# Designing a minibinder for an Asp23/Gls24 family protein

The target is an Asp23/Gls24 family envelope stress response protein from Actinomycetota, or possibly one domain of it.

Target sequence: MSFVLDEPGGTITVTAPVLTTLVMQAAEEVDGARVRRGRRRLEIEVSREGAHVRLELAARYGVVLPELARRVQERVAEALTTMCKVKVEGIDVSVEEVE

Its site spans helices bearing Leu22, Gln25 and Met83, strands bearing Glu7 and Ile12, and loop residues Pro8, Gly9 and Lys85.

The 83-residue starting binder: DIRKFVRMIRRFLKDHPEVLKAALELVDQVAKGEVKSPEEFQSKLKAVLELARKSGVNETTTQLLRLLVSNVYGVVQEARARQ

This is the structural model for those sequences.
């Protein structure tokens, strides 16, 4: 999937790999969060209603998991809205591993 | 504020210092108002992206760079329009 942005400097096509990279980078800005690598570990759908993200995290031992998840949701939503100008319909975060 | 975009540009181009330098020089020119038109911006951006590709930056990172620098341009232009 991809979509087009109109910006003052010109038109930009945002592709699925770019979206994936932005989401992974935003999630990993949260200390103690690592996005698990592999197929189906990160899924992004963009529709008329907005973006829906599902991601699986590995968390560092000792972090407060609900707080980690909330901060990841916040950072991912911010990245999508500020950099890609998409509405965020939902961000589902699951912590699947503690390391 | 453009600091978040600059931070990301540095992060994604850390292994390509010549490309990073070119991208940050364009960002600086934009921030100083030295890029007078969207056409000039696109020409300078195209040159940076061509350098990135020649330097071995993969296409995903090249397109991310395009997005980040274009966001900087947009933020600066909107700030100027409010004055």
């Amino acid at each position: 999937m991809s979509f087009v942005l109109d910006e003052p400097g010109g038109t930009i096509t945002v592709t699925a790999p770019v979206l994936t990279t932005l989401v992974m980078q935003a999630a990993e800005e949260v200390d103690g969060a690592r996005v698990r690598r592999g197929r189906r570990r990160l899924e992004i759908e963009v529709s008329r209603e907005g973006a829906h993200v599902r991601l699986e995290l590995a968390a560092r031992y000792g972090v407060v998991l609900p707080e980690l998840a909330r901060r990841v949701q916040e950072r991912v939503a911010e990245a999508l809205t500020t950099m890609c100008k998409v509405k965020v319909e939902g961000i589902d975060v699951s912590v699947e591993e503690v390391e | 504020d453009i600091r978040k975009f600059v931070r990301m540009i540095r992060r994604f181009l850390k292994d390509h210092p010549e490309v990073l330098k070119a991208a940050l020089e364009l960002v600086d020119q934009v921030a100083k108002g030295e890029v007078k038109s969207p056409e000039e911006f696109q020409s300078k951006l195209k040159a940076v992206l061509e350098l990135a590709r020649k330097s071995g930056v993969n296409e995903t990172t090249t397109q991310l760079l395009r997005l980040l620098v274009s966001n900087v341009y947009g933020v600066v232009q909107e700030a100027r329009a409010r004055q």

All structures and binding outcomes here are computed predictions, not measurements. Swaps are made in the reference, the best binder so far, and carry forward only when a design replaces it.

## Design 1

Binder Gly74 grazes target Pro8. Does tyrosine in place of Gly74 help or harm binding?

Prediction: It harms binding greatly. The ring meets target Glu7 and Pro8, but other binder residues lose their hold on target Pro8 and Gly9, suggesting crowding at this loop.

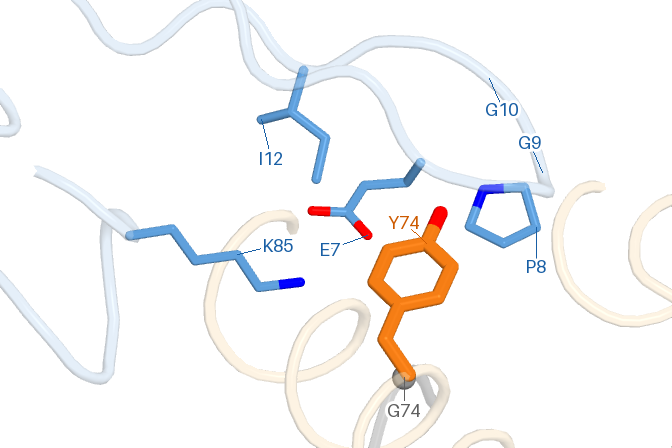
Tyrosine (orange) in place of Gly74 (gray), with target residues including Glu7, Pro8 and Gly9 in blue. Throughout, dashed lines are the polar contacts of just the one model drawn; only those that persist from model to model count as bonds in the text.

## Design 2

Binder Phe5 rests against target Met83. How does tyrosine in place of Phe5 affect binding strength?

Prediction: Strength increases, and this becomes the reference. Tyrosine touches the same methionine, so the contacts leave the gain unexplained.

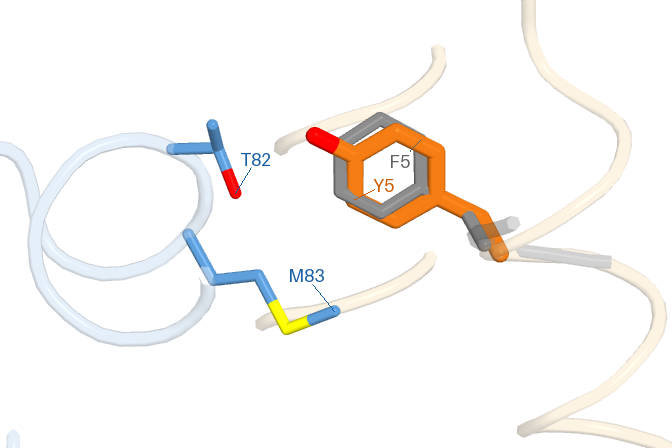
Tyrosine in place of Phe5, with target Thr82 and Met83.

## Design 3

Binder Gly74 now brushes target Glu7 and Pro8. Is glutamate in place of Gly74 favourable for binding?

Prediction: No, highly unfavourable. Glutamate forms a salt bridge with target Lys85 but sits near the target's negative Glu7. Repulsion and added bulk may outweigh the bridge.

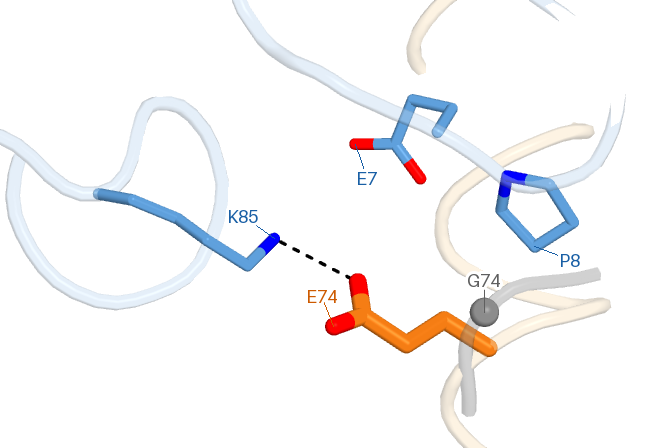
Glutamate in place of Gly74, with target Glu7, Pro8 and Lys85.

## Design 4

Binder Met8, in the first helix, lies against target Met83. Is arginine in place of Met8 a help, a hindrance or neither?

Prediction: A major hindrance. Arginine touches target Ala79 and Met83 and pairs with target Glu29 and Glu78, while binder Arg7 nears the like-charged target Arg75. This partly hydrophobic spot probably suits methionine better.

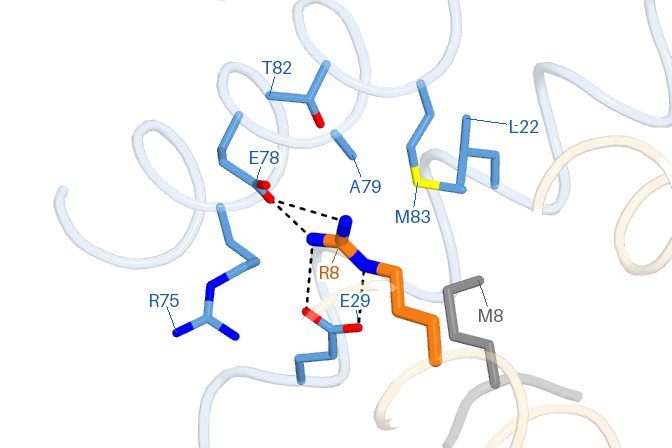
Arginine in place of Met8, with target Glu29, Glu78 and Met83.

## Design 5

Binder Lys4 hydrogen-bonds to target Thr82 and touches target Met83; binder Ser70 meets target Ile12. Are proline in place of Lys4 and methionine in place of Ser70 likely to strengthen binding?

Prediction: Yes, likely, and both enter the reference. Proline gives up the hydrogen bond, but methionine spreads across target Gly9, Gly10 and Ile12, and binder Met8 reaches target Leu22 and Ala26. Broader nonpolar contact may explain the gain, though neither swap is isolated.

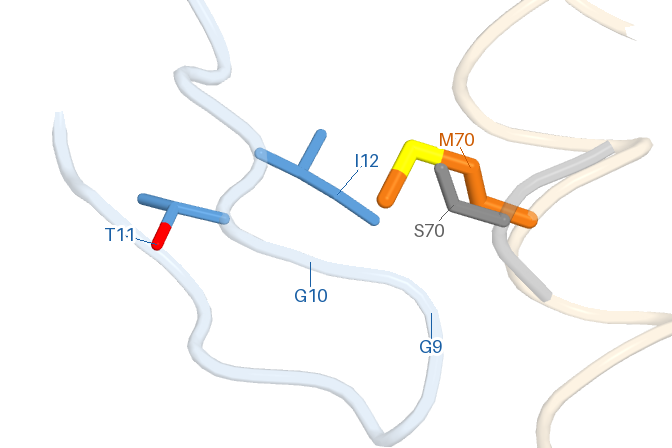
Methionine in place of Ser70, with target Gly9, Gly10 and Ile12.

## Design 6

Binder Arg66 hydrogen-bonds to the backbone of target Thr11; binder Met70 covers target Gly9, Gly10 and Ile12. Is binding lost with asparagine in place of both Arg66 and Met70?

Prediction: Yes, binding declines. The backbone bond disappears, and position 70 keeps only target Ile12. The shorter polar side chains probably cover this strand less well.

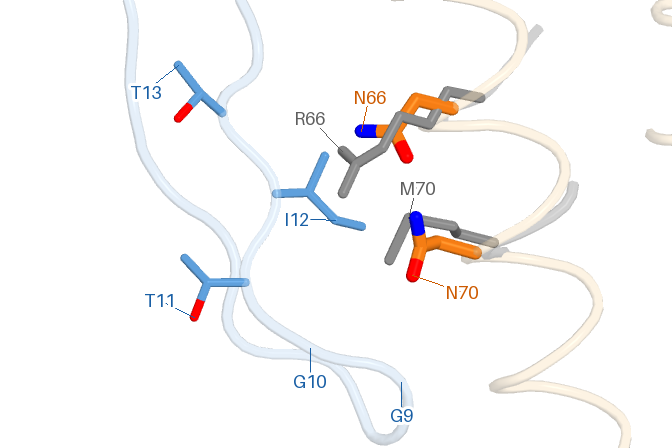
Asparagine in place of Arg66 and Met70, with target Gly10, Thr11 and Ile12.

## Design 7

Binder Thr60 contacts target Pro17 and Val18; binder Gln77 contacts target Pro8. Do phenylalanine in place of Thr60 and leucine in place of Gln77 help or harm binding?

Prediction: They harm it severely. The binder cannot be placed reliably, so contacts offer no explanation, and neither swap can be singled out.

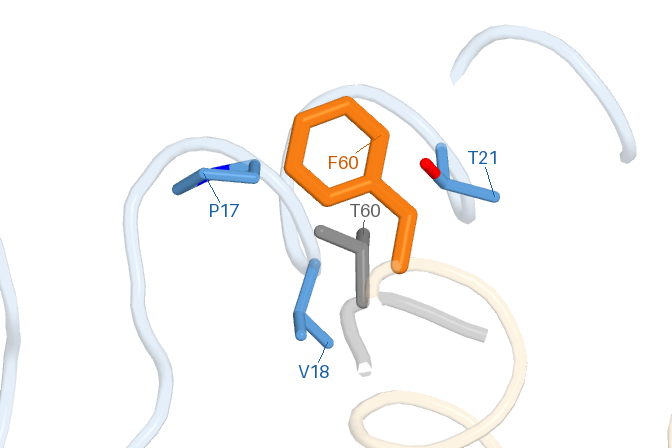
Phenylalanine in place of Thr60, with target Pro17, Val18 and Thr21.

## Design 8

Binder Tyr5 and Asn71 touch target Met83, and the asparagine hydrogen-bonds to its backbone and to target Lys85. How do phenylalanine in place of Tyr5 and arginine in place of Asn71 affect binding strength?

Prediction: Strength increases, and both carry forward. Phenylalanine stays against target Met83. Arginine forms a salt bridge with target Glu7 and bonds to the backbone of target Thr82 and Met83, despite the target's positive Lys85 nearby. These links plausibly contribute, although the swaps are judged together.

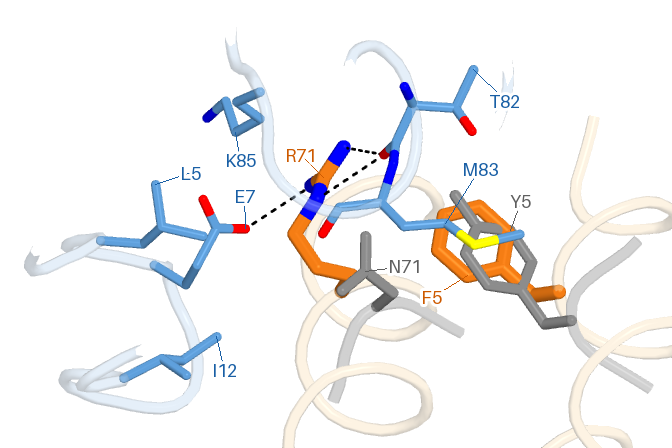
Arginine in place of Asn71 and phenylalanine in place of Tyr5, with target Glu7, Thr82 and Met83.

## Design 9

Binder Pro38 skims target Pro8; binder Arg66 bonds to the backbone of target Thr11. Are valine in place of Pro38 and lysine in place of Arg66 favourable?

Prediction: About neutral, so the reference stands. Valine reaches target Gly9, while lysine finds no lasting partner. Gain and loss may cancel.

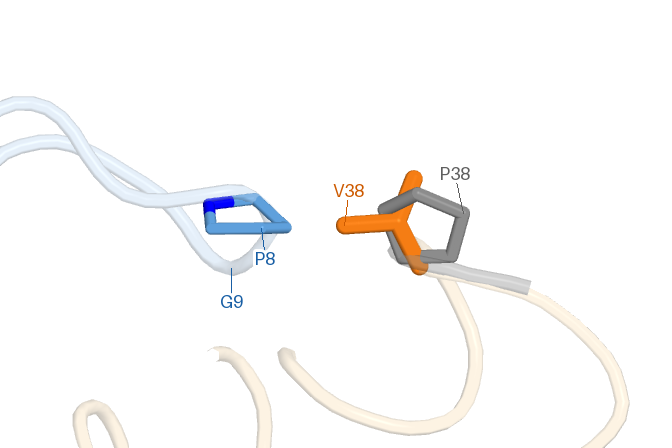
Valine in place of Pro38, with target Pro8 and Gly9.

## Design 10

Binder Arg71 engages target Glu7, Thr82, Met83 and Lys85. What is the verdict on tyrosine in place of Arg71?

Prediction: A major hindrance. The ring leans on target Thr82 and Met83 without the salt bridge or backbone bonds, suggesting that bulk cannot replace those polar links.

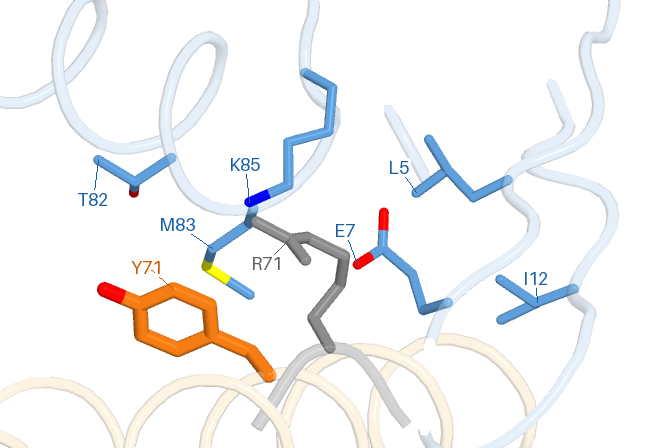
Tyrosine in place of Arg71, with target Glu7, Thr82 and Met83.

## Design 11

Binder Arg71 still links target Glu7 to the backbone of target Thr82 and Met83. Is proline in place of Arg71 likely to strengthen binding?

Prediction: No, it probably weakens it. Proline only grazes target Glu7, and the missing polar links again seem responsible. The contacts do not explain why it costs less than tyrosine.

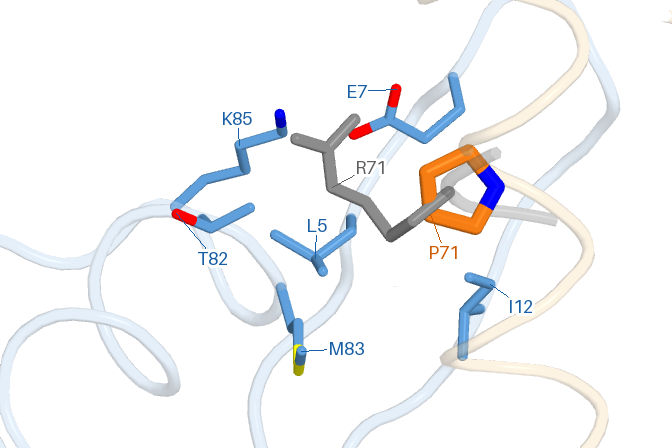
Proline in place of Arg71, with target Glu7, Thr82 and Met83.

## Design 12

Binder Leu67 sits against target Ile12, a helical turn from binder Arg71 and its polar links. Is binding lost with tryptophan in place of Leu67 and glutamine in place of Arg71?

Prediction: Yes, it declines sharply, and no dependable bound arrangement emerges. Tryptophan may be too large, and glutamine lacks arginine's charge, but their effects cannot be separated.

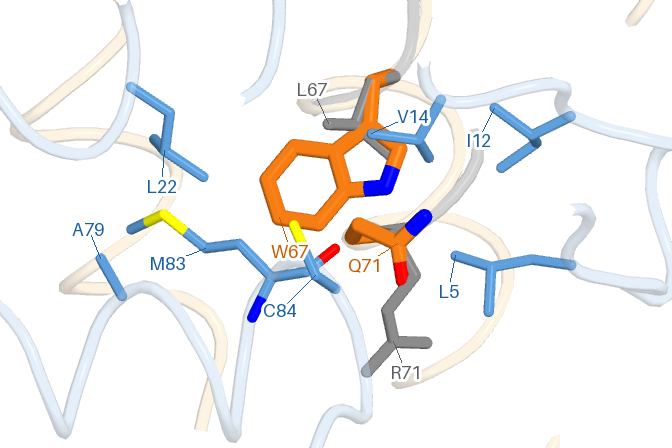
Tryptophan in place of Leu67 and glutamine in place of Arg71, overlaid on the reference's pose, with target Ile12, Leu22 and Met83.

## Design 13

Binder Thr60 touches target Pro17 and Val18. Does tyrosine in place of Thr60 help or harm binding?

Prediction: Neither, really. Tyrosine keeps only target Pro17, and there appears to be room for a ring here.

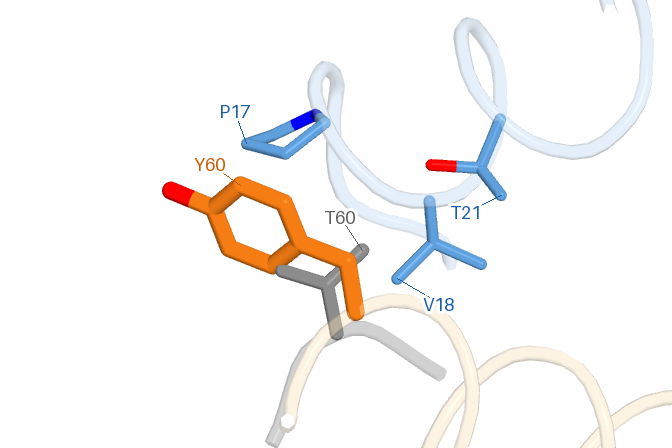
Tyrosine in place of Thr60, with target Pro17, Val18 and Thr21.

## Design 14

Binder Phe12 brushes target Gln25; binder Tyr73 covers target Pro8 and Gly9. How do valine in place of Phe12 and asparagine in place of Tyr73 affect binding strength?

Prediction: It is essentially unaffected. Valine settles against target Gln25, while asparagine hardly reaches the loop. Neither ring seems essential, though the swaps could offset each other.

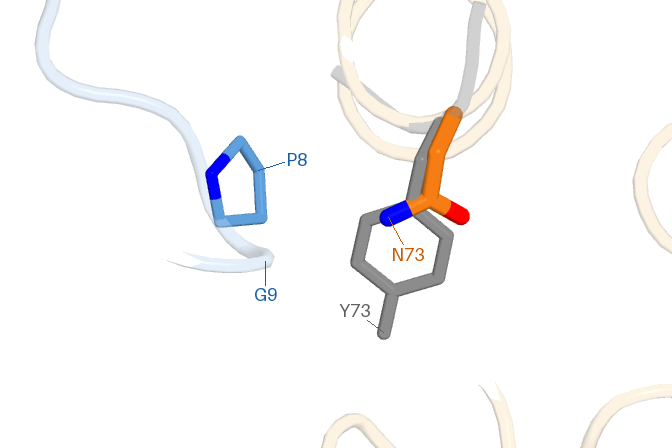
Asparagine in place of Tyr73, with target Pro8 and Gly9.

## Design 15

Binder Gly74 lightly contacts target Glu7 and Pro8. Is alanine in place of Gly74 favourable?

Prediction: Neither favourable nor harmful. Its methyl group fits against both, though binder Arg71 loses some contact. Small size probably explains the tolerance.

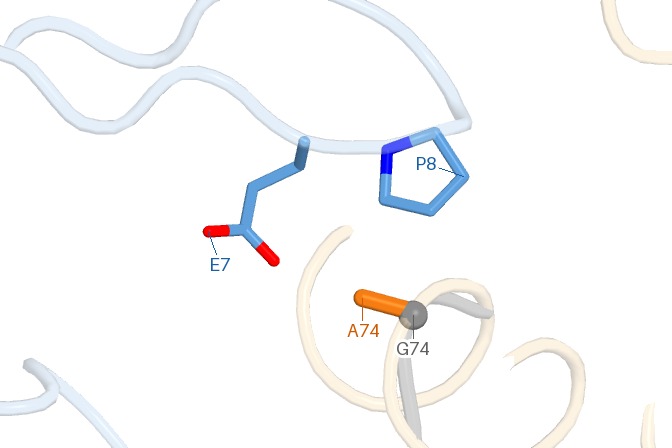
Alanine in place of Gly74, with target Glu7 and Pro8.

## Design 16

Binder Met8 nestles among target Leu22, Gln25, Ala26 and Met83; binder Gln63 skims target Val18. Are threonine in place of Met8 and asparagine in place of Gln63 a help, a hindrance or neither?

Prediction: A hindrance. Threonine retains only target Met83, while asparagine's contact stays faint. Lost reach at position 8 is a plausible cause, though it is not isolated.

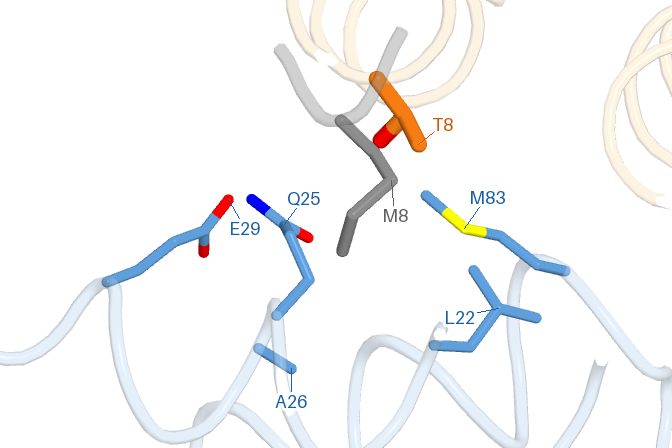
Threonine in place of Met8, with target Leu22, Gln25, Ala26 and Met83.

## What does this target want from a binder?

Design 8 is best overall and is predicted to bind far better than the start. It carries Pro4, Met70 and Arg71, with position 5 back at phenylalanine.

Final sequence: DIRPFVRMIRRFLKDHPEVLKAALELVDQVAKGEVKSPEEFQSKLKAVLELARKSGVNETTTQLLRLLVMRVYGVVQEARARQ

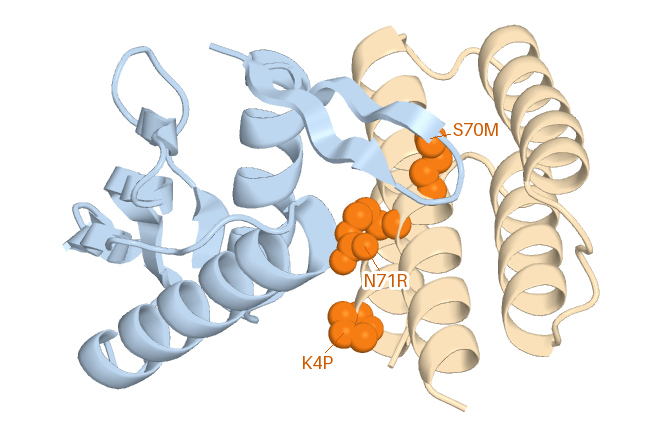
The final complex, with the target pale blue, the binder pale orange and side chains that differ from the start as orange spheres.

The predictions favour an interface carried by the binder's first and fourth helices. Long nonpolar side chains suit position 8, against target Leu22 and Met83, and apparently position 70, which joins binder Leu67 on target Ile12. Arginine is preferred at 71, where it reaches both target Glu7 and the target backbone. Position 74 does best small, as glycine or alanine, while 12, 38, 60, 66 and 73 tolerate some change.

The predictions disfavour tyrosine or glutamate at 74, tyrosine or proline at 71, and arginine at 8, even with its new salt bridges. Paired swaps add less certain warnings against shortening 8 or 70, enlarging 67, or placing leucine at 77.